# Editing a helical minibinder against a Thioclava host attachment protein

The target was a host attachment protein from Thioclava, or possibly one domain of it: MRQPKKTEWIVVMNAASAHVLADAEGSKAVFELEAPHESPRDKAGRSFSSGSPGRRATMAPHGDPDHAPEIAFAHQLCERLEESLGREQFDTLVLVAPPRMLGAMRDAMSAALAARVSREIHSNLASLSPRHFREKLQEALKVT

The starting design was a 74-residue minibinder: SDLEVRQSRLRLAARNLLKELRAALRANDSRRELERKMREARETFRVIREGMRENGVDSREFERRYHELMRRLQ

Modelled complex:
Amino acid sequence: MRQPKKTEWIVVMNAASAHVLADAEGSKAVFELEAPHESPRDKAGRSFSSGSPGRRATMAPHGDPDHAPEIAFAHQLCERLEESLGREQFDTLVLVAPPRMLGAMRDAMSAALAARVSREIHSNLASLSPRHFREKLQEALKVT
Amino acid sequence: SDLEVRQSRLRLAARNLLKELRAALRANDSRRELERKMREARETFRVIREGMRENGVDSREFERRYHELMRRLQ
Repeated sequence: MRQPKKTEWIVVMNAASAHVLADAEGSKAVFELEAPHESPRDKAGRSFSSGSPGRRATMAPHGDPDHAPEIAFAHQLCERLEESLGREQFDTLVLVAPPRMLGAMRDAMSAALAARVSREIHSNLASLSPRHFREKLQEALKVT
Repeated sequence: SDLEVRQSRLRLAARNLLKELRAALRANDSRRELERKMREARETFRVIREGMRENGVDSREFERRYHELMRRLQ
């Protein structure tokens, strides 16, 4: 017997934050995550917020240190999504993110989570004001 | 195209599942942890196989490898 309806969640993210939504209108947030860096950059749209380079820069000799925080954030988000999937809280997942974050998510996902992704949309909506966010999300979801 | 993208994701999910099962064969999981992983793998397998059928991806090699690994995990 097939389930009568499928629950679809929408993940809107960039390198700094992620918003997980239960509806296409973007009005019902399930949860939100902020990347380990404290910056409010995504909400304000600023490009000059002071970062904390810290000891991490001295510990990353030849890898790609600029991508390590994004990779860590993708893993954090995937862990939360996998918990929700294990509780059967959604059936399918739409990802809305810049290409580099979509790549990080693909690398971080378990097979179970990856099997639930129905669509990827290349867009940086997480940096928008709440009002523009809803409008642009609707536009992005209408494109087939 | 949307179909090609979906096919590519299904193949990726299948490869990831087989990799996870191979890793489980090498892990020192408790019996309870292994049984949980096997239940998740069965559900993931069904989702991938159904997706492959719906999107025209040949699943025969994936199914053969999956069943072989699952037998070894029991």

The site centred on a short target helix, where Ala111, Ala112, Ala114 and Ala115 formed a nonpolar patch with charged residues around its edge. The binder's first helix laid Arg9, Ala13, Asn16, Leu17 and Glu20 along this site. From its second helix, Thr44, Val47 and Ile48 met the alanines, while Glu43 paired with the target's Arg116.

All structures and shifts in binding described here came from computation, with nothing measured in a lab. Each step made one edit to the reference, meaning the best design up to that point.

## Step 1: E50A

The binder's Glu50, on the second helix, had no steady contact with the target. Trimming it to alanine was predicted to leave binding about the same, and the reference stayed as it was. Ala50 found no partner either, which suggested that the lost carboxylate had contributed little to the interface.

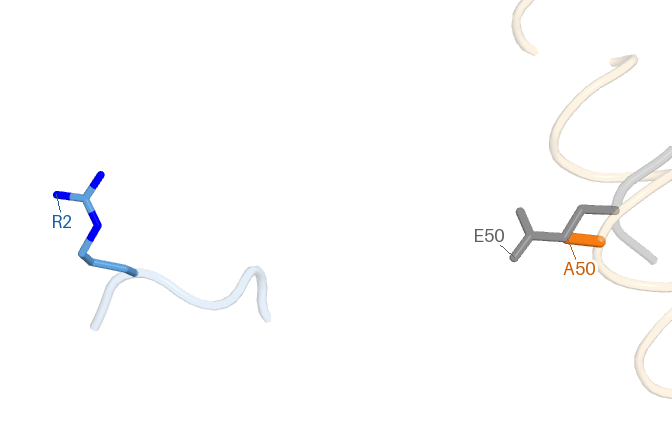
E50A is shown with the target's Arg2, with the old side chain in gray, the new one in orange and target residues in blue. Each close-up shows one of several predicted models, with close polar atoms joined by dashes; the discussion ignores those that don't recur across predictions.

## Step 2: E20T

On the binder's first helix, Glu20 formed a hydrogen bond to the backbone of the target's Ala111. Threonine in its place was predicted to impair binding and was dropped. The variant could not be placed confidently on the target. Threonine can form hydrogen bonds, but it may have been too short to make this one.

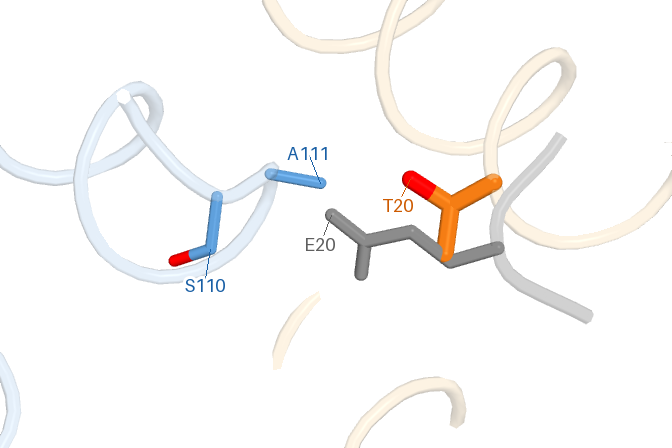
E20T is shown beside the target's Ser110 and Ala111.

## Step 3: L17Y

The binder's Leu17, one helical turn from Glu20, rested against the target's Ala111. A change to tyrosine was predicted to impair binding, so leucine stayed. No reliable arrangement of the complex emerged. One possibility is that the broad, rigid ring fitted poorly where leucine had met a small methyl group.

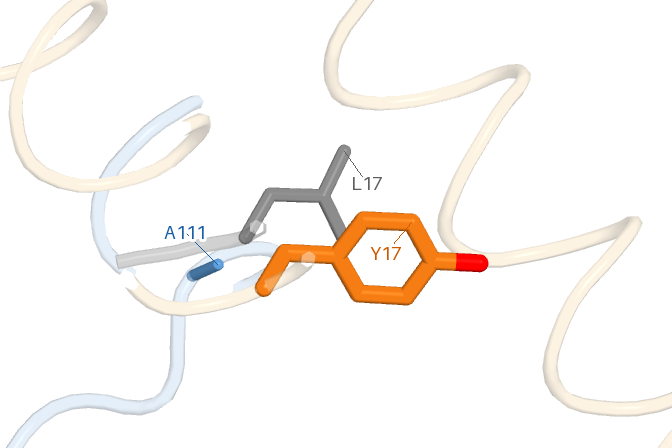
L17Y is shown with the target's Ala111.

## Step 4: L17M

Methionine was next to replace the binder's Leu17 opposite the target's Ala111. The prediction was impaired binding, and the edit was discarded. The new contacts were uncertain. Since methionine is nonpolar and close to leucine in size, leucine's branched, less flexible shape may have mattered.

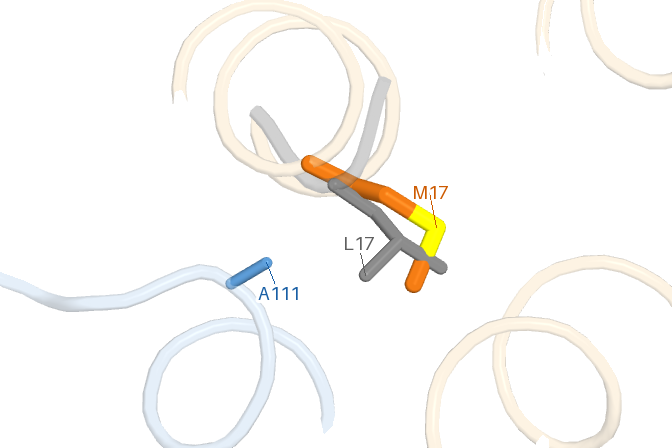
L17M appears next to the target's Ala111.

## Step 5: E50R

This edit reversed the charge of the binder's Glu50, which had no regular partner on the target. Predicted binding was essentially unchanged, and the starting design remained the reference. Arg50 made no lasting contact despite its length, so charge seemed to matter little here.

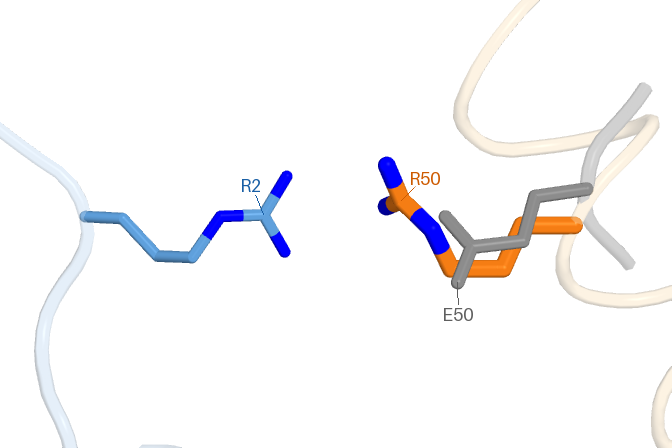
E50R is drawn with the target's Arg2.

## Step 6: E20M

Methionine replaced the binder's Glu20, the residue hydrogen-bonded to the target backbone at Ala111. This was predicted to impair binding and was not kept. The binder's placement became uncertain. Methionine offers similar reach but is a poor hydrogen-bond partner, suggesting that length alone was not enough.

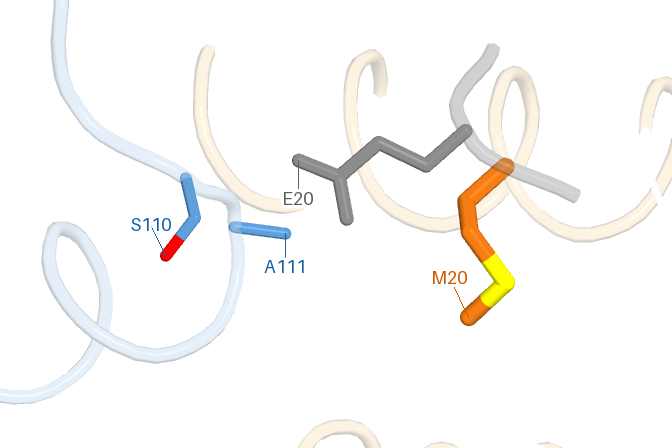
E20M appears alongside the target's Ser110 and Ala111.

## Step 7: E40K

The binder's Glu40 sat on the second helix without a steady target contact. Switching it to lysine was predicted to improve binding, and this design became the reference. Lys40 formed a salt bridge with the target's Glu82, outside the alanine patch. The likely benefit was electrostatic, since a positive side chain now faced an acidic residue that glutamate would tend to repel.

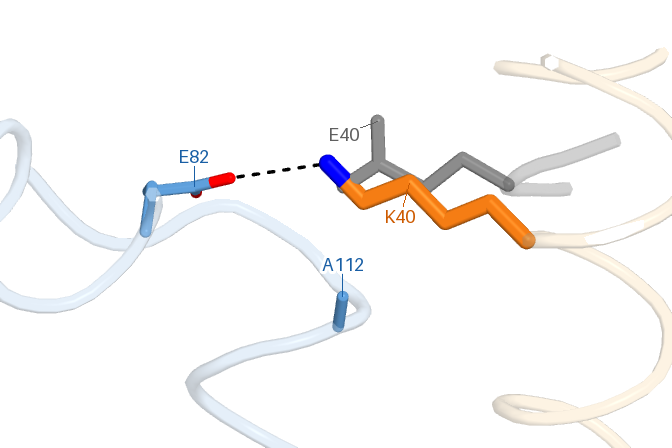
E40K is shown with the target's Glu82 and Ala112.

## Step 8: E50M

With Lys40 in place, the binder's Glu50, still without a consistent target contact, was changed to methionine. Binding was predicted to hold about level, so the edit was not carried forward. Met50 did not engage the target. Elsewhere, the binder's Glu20 gained packing against the target's Ala111, with no evident benefit.

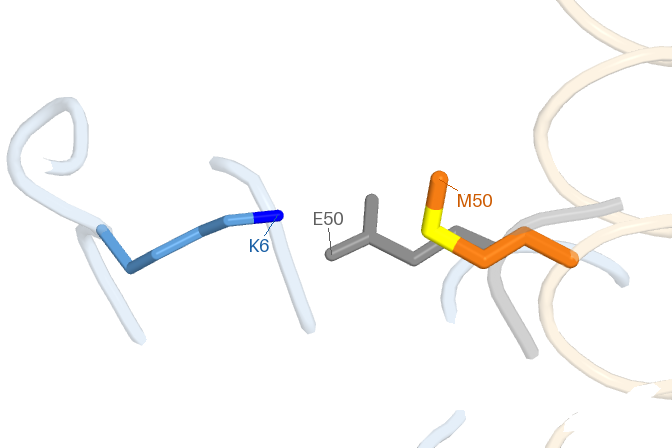
E50M is drawn with the target's Lys6.

## Step 9: E43A

On the second helix, the binder's Glu43 formed a salt bridge with the target's Arg116. Cutting it back to alanine was predicted to impair binding, and glutamate was retained. The modelled complex was too uncertain to read, but alanine cannot form an ion pair, making the lost bridge a plausible cause.

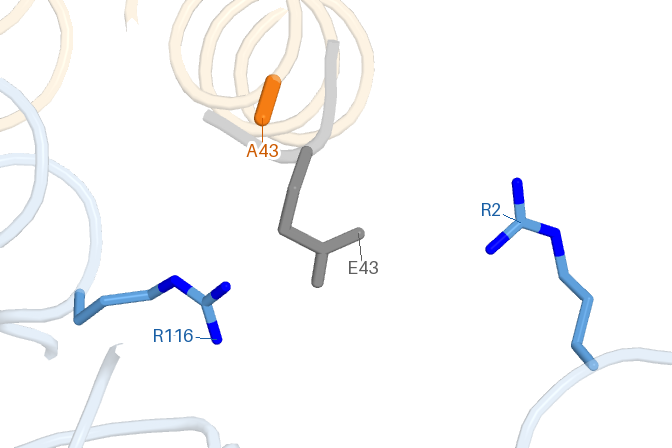
E43A appears with the target's Arg2 and Arg116.

## Step 10: N16D

The binder's Asn16 lay against the target's Ala111. Aspartate, nearly identical in shape, was predicted to impair binding severely and was rejected. No dependable picture of its contacts emerged. The edit removed a hydrogen-bond donor and added a negative charge one turn from the binder's own Glu20, and either change could have been costly.

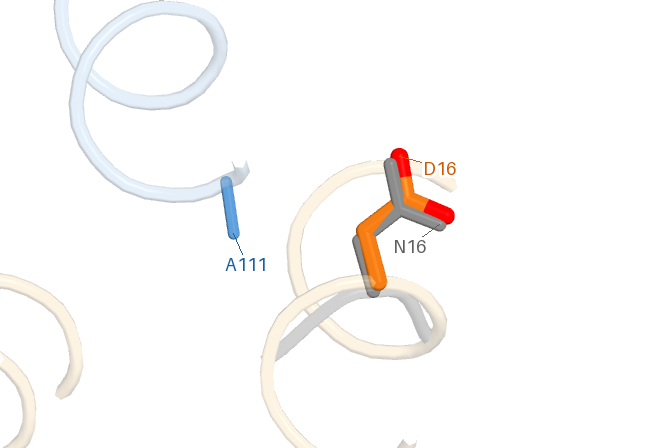
N16D is shown beside the target's Ala111.

## Step 11: L17M

L17M was tried again, now on the Lys40 reference, where the binder's Leu17 only grazed the target's Ala111. As before, it was predicted to impair binding and was set aside. The variant had no clear position on the target. So light a contact hardly explained the loss, though leucine may also have helped hold the binder's helices together.

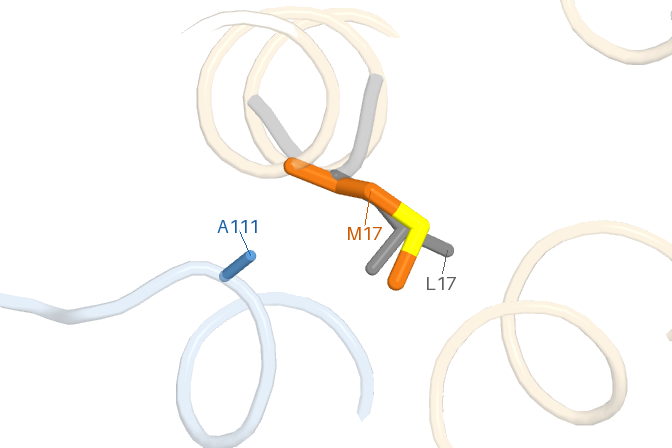
L17M is drawn with the target's Ala111.

## Step 12: E20H

Histidine took the place of the binder's Glu20, which still hydrogen-bonded to the backbone of the target's Ala111. A large impairment of binding was predicted, and the reference stood. The new contacts could not be established. Histidine is polar, but its mostly neutral ring probably could not reproduce the charge and geometry of a carboxylate.

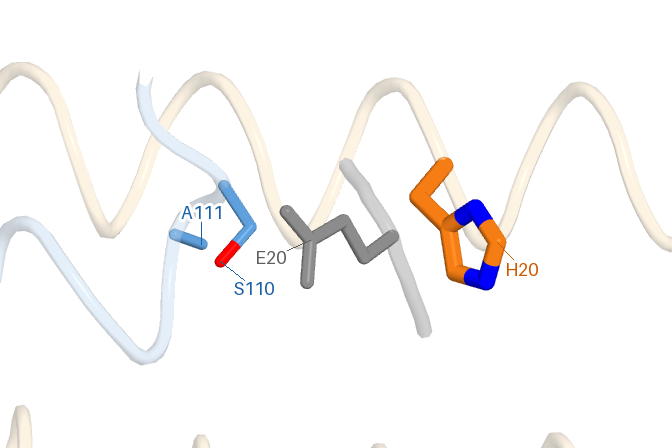
E20H is shown with the target's Ser110 and Ala111.

## Step 13: L17A

This edit shortened the binder's Leu17, in light contact with the target's Ala111, to alanine. It was predicted to impair binding greatly and was discarded. The complex gave no trustworthy geometry. Larger, similar-sized and smaller replacements had now all fared worse, consistent with a need for leucine's particular shape, either at the interface or within the binder.

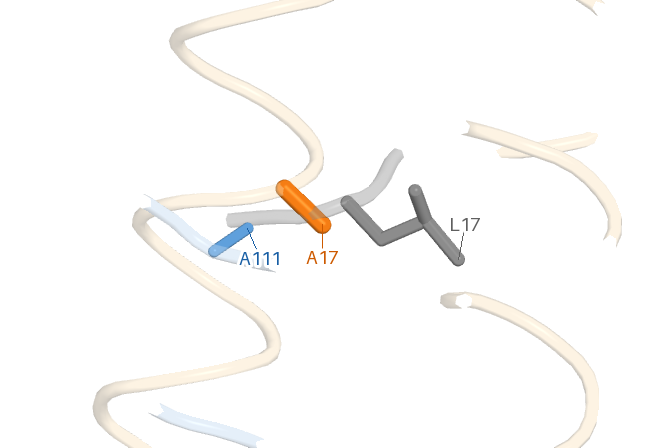
L17A appears beside the target's Ala111.

## Step 14: E20K

Lysine reversed the charge of the binder's Glu20 at its hydrogen bond to the target's Ala111. Predicted binding was sharply impaired, so glutamate stayed. How this variant would sit was unclear. Ala111 lay at the start of a helix, where exposed backbone NH groups generally favor negative hydrogen-bond acceptors, and a positive donor such as lysine was probably a poor match.

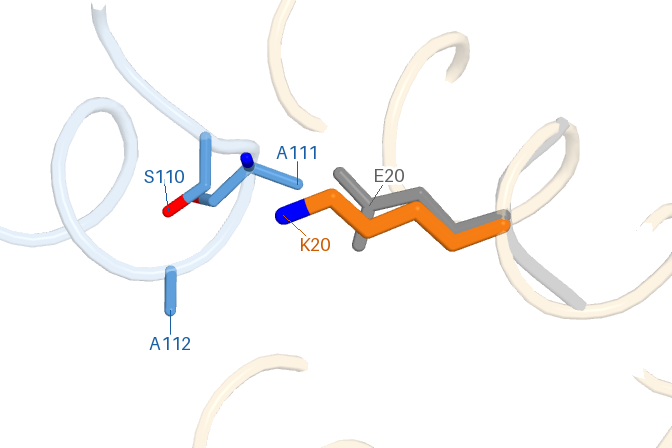
E20K, laid onto the earlier design's pose, is shown with the target's Ser110, Ala111 and Ala112.

## Step 15: V5T

Near the start of the binder's first helix, Val5 made no persistent contact with the target. Threonine there was predicted to improve binding, and V5T joined E40K in the reference. Thr5 had no steady contact either, so the contacts did not explain the gain. Exchanging a methyl group for a hydroxyl may have suited a position exposed to water.

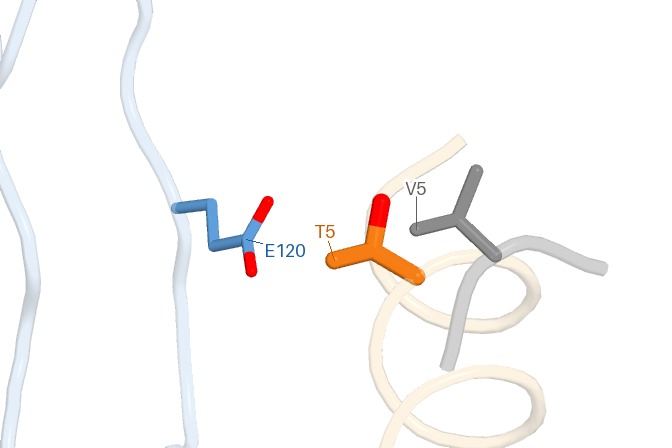
V5T is drawn with the target's Glu120.

## Step 16: E20S

In the new reference, the binder's Glu20 both leaned on the target's Ala111 and hydrogen-bonded to its backbone. Serine was predicted to impair binding heavily and was not adopted. Its contacts were left unresolved. Like threonine, it offered a short, neutral hydroxyl where a longer, charged acceptor seemed to be needed.

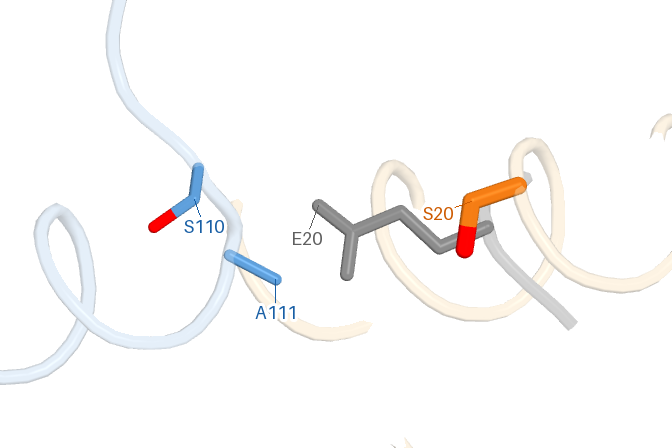
E20S appears with the target's Ser110 and Ala111.

## Step 17: R9Y

The binder's Arg9, on the first helix, lay against the target's Val117 and Glu120. Replacing it with tyrosine was predicted to improve binding by a wide margin, and the variant became the reference.

Tyr9 kept both neighbors, hydrogen-bonded to Glu120 and also packed against the target's Arg106, Met109 and Ala114. Nearby, the binder's Asp2 and Thr5 came into contact with the target's Arg119, with Asp2 forming a salt bridge. The ring probably covered this partly nonpolar surface better while still offering a polar tip. Removing a positive charge may also have helped, since Arg9 had been close to the target's Arg106 in the starting design.

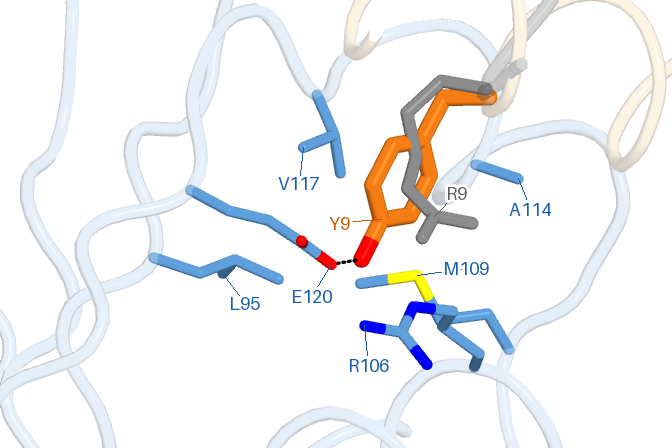
R9Y is shown among the target's Leu95, Arg106, Met109, Ala114, Val117 and Glu120.

## The resulting design

The best design overall carried V5T/R9Y/E40K: SDLETRQSYLRLAARNLLKELRAALRANDSRRELERKMRKARETFRVIREGMRENGVDSREFERRYHELMRRLQ

Together, these edits were predicted to improve binding greatly over the start, and the interface was modelled with confidence.

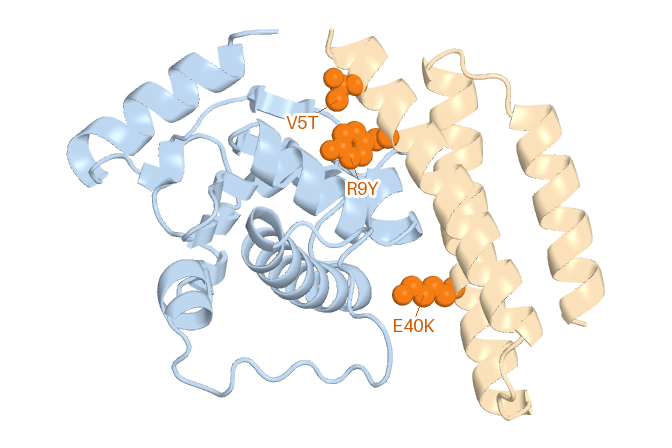
The whole final complex is shown with the target in pale blue, the binder in pale orange and the V5T/R9Y/E40K side chains as orange spheres.

## What this target wants from a binder

The predictions favored close packing over the target's alanine patch, supplied in the final model by the binder's Leu12, Ala13, Asn16, Leu17 and Thr44, with Val47 against the target's Arg116. At binder position 17, leucine was preferred to tyrosine, methionine and alanine. Beside the patch, the largest predicted gain came from tyrosine at position 9, which combined aromatic packing with a hydrogen bond to the target's Glu120.

Alanine side chains offer no polar partners, and much of the modelled hydrogen bonding went to the target's backbone. The binder's Glu20 bonded to Ala111, its Asn16 to Met109 and its unedited Arg6 to Ala115 and Val117. Position 20 favored a long, negative acceptor, as threonine, serine, methionine, histidine and lysine all did worse. Position 16 favored a neutral amide over aspartate, plausibly because it could donate a hydrogen bond.

Around the edge, the predictions favored complementary charges on the binder: Asp2 for the target's Arg119, Lys40 for its Glu82 and Glu43 for its Arg116. The latter two bridges were not among the final model's contacts, so they are less certain as fixed anchors. Threonine was preferred to valine at binder position 5, while position 50 was indifferent to every replacement tried.

A binder following these predictions would keep Tyr9, Asn16, Leu17 and Glu20 and match the charges around the patch. It would avoid reshaping position 17, adding a negative charge at 16 or removing one at 20 or 43.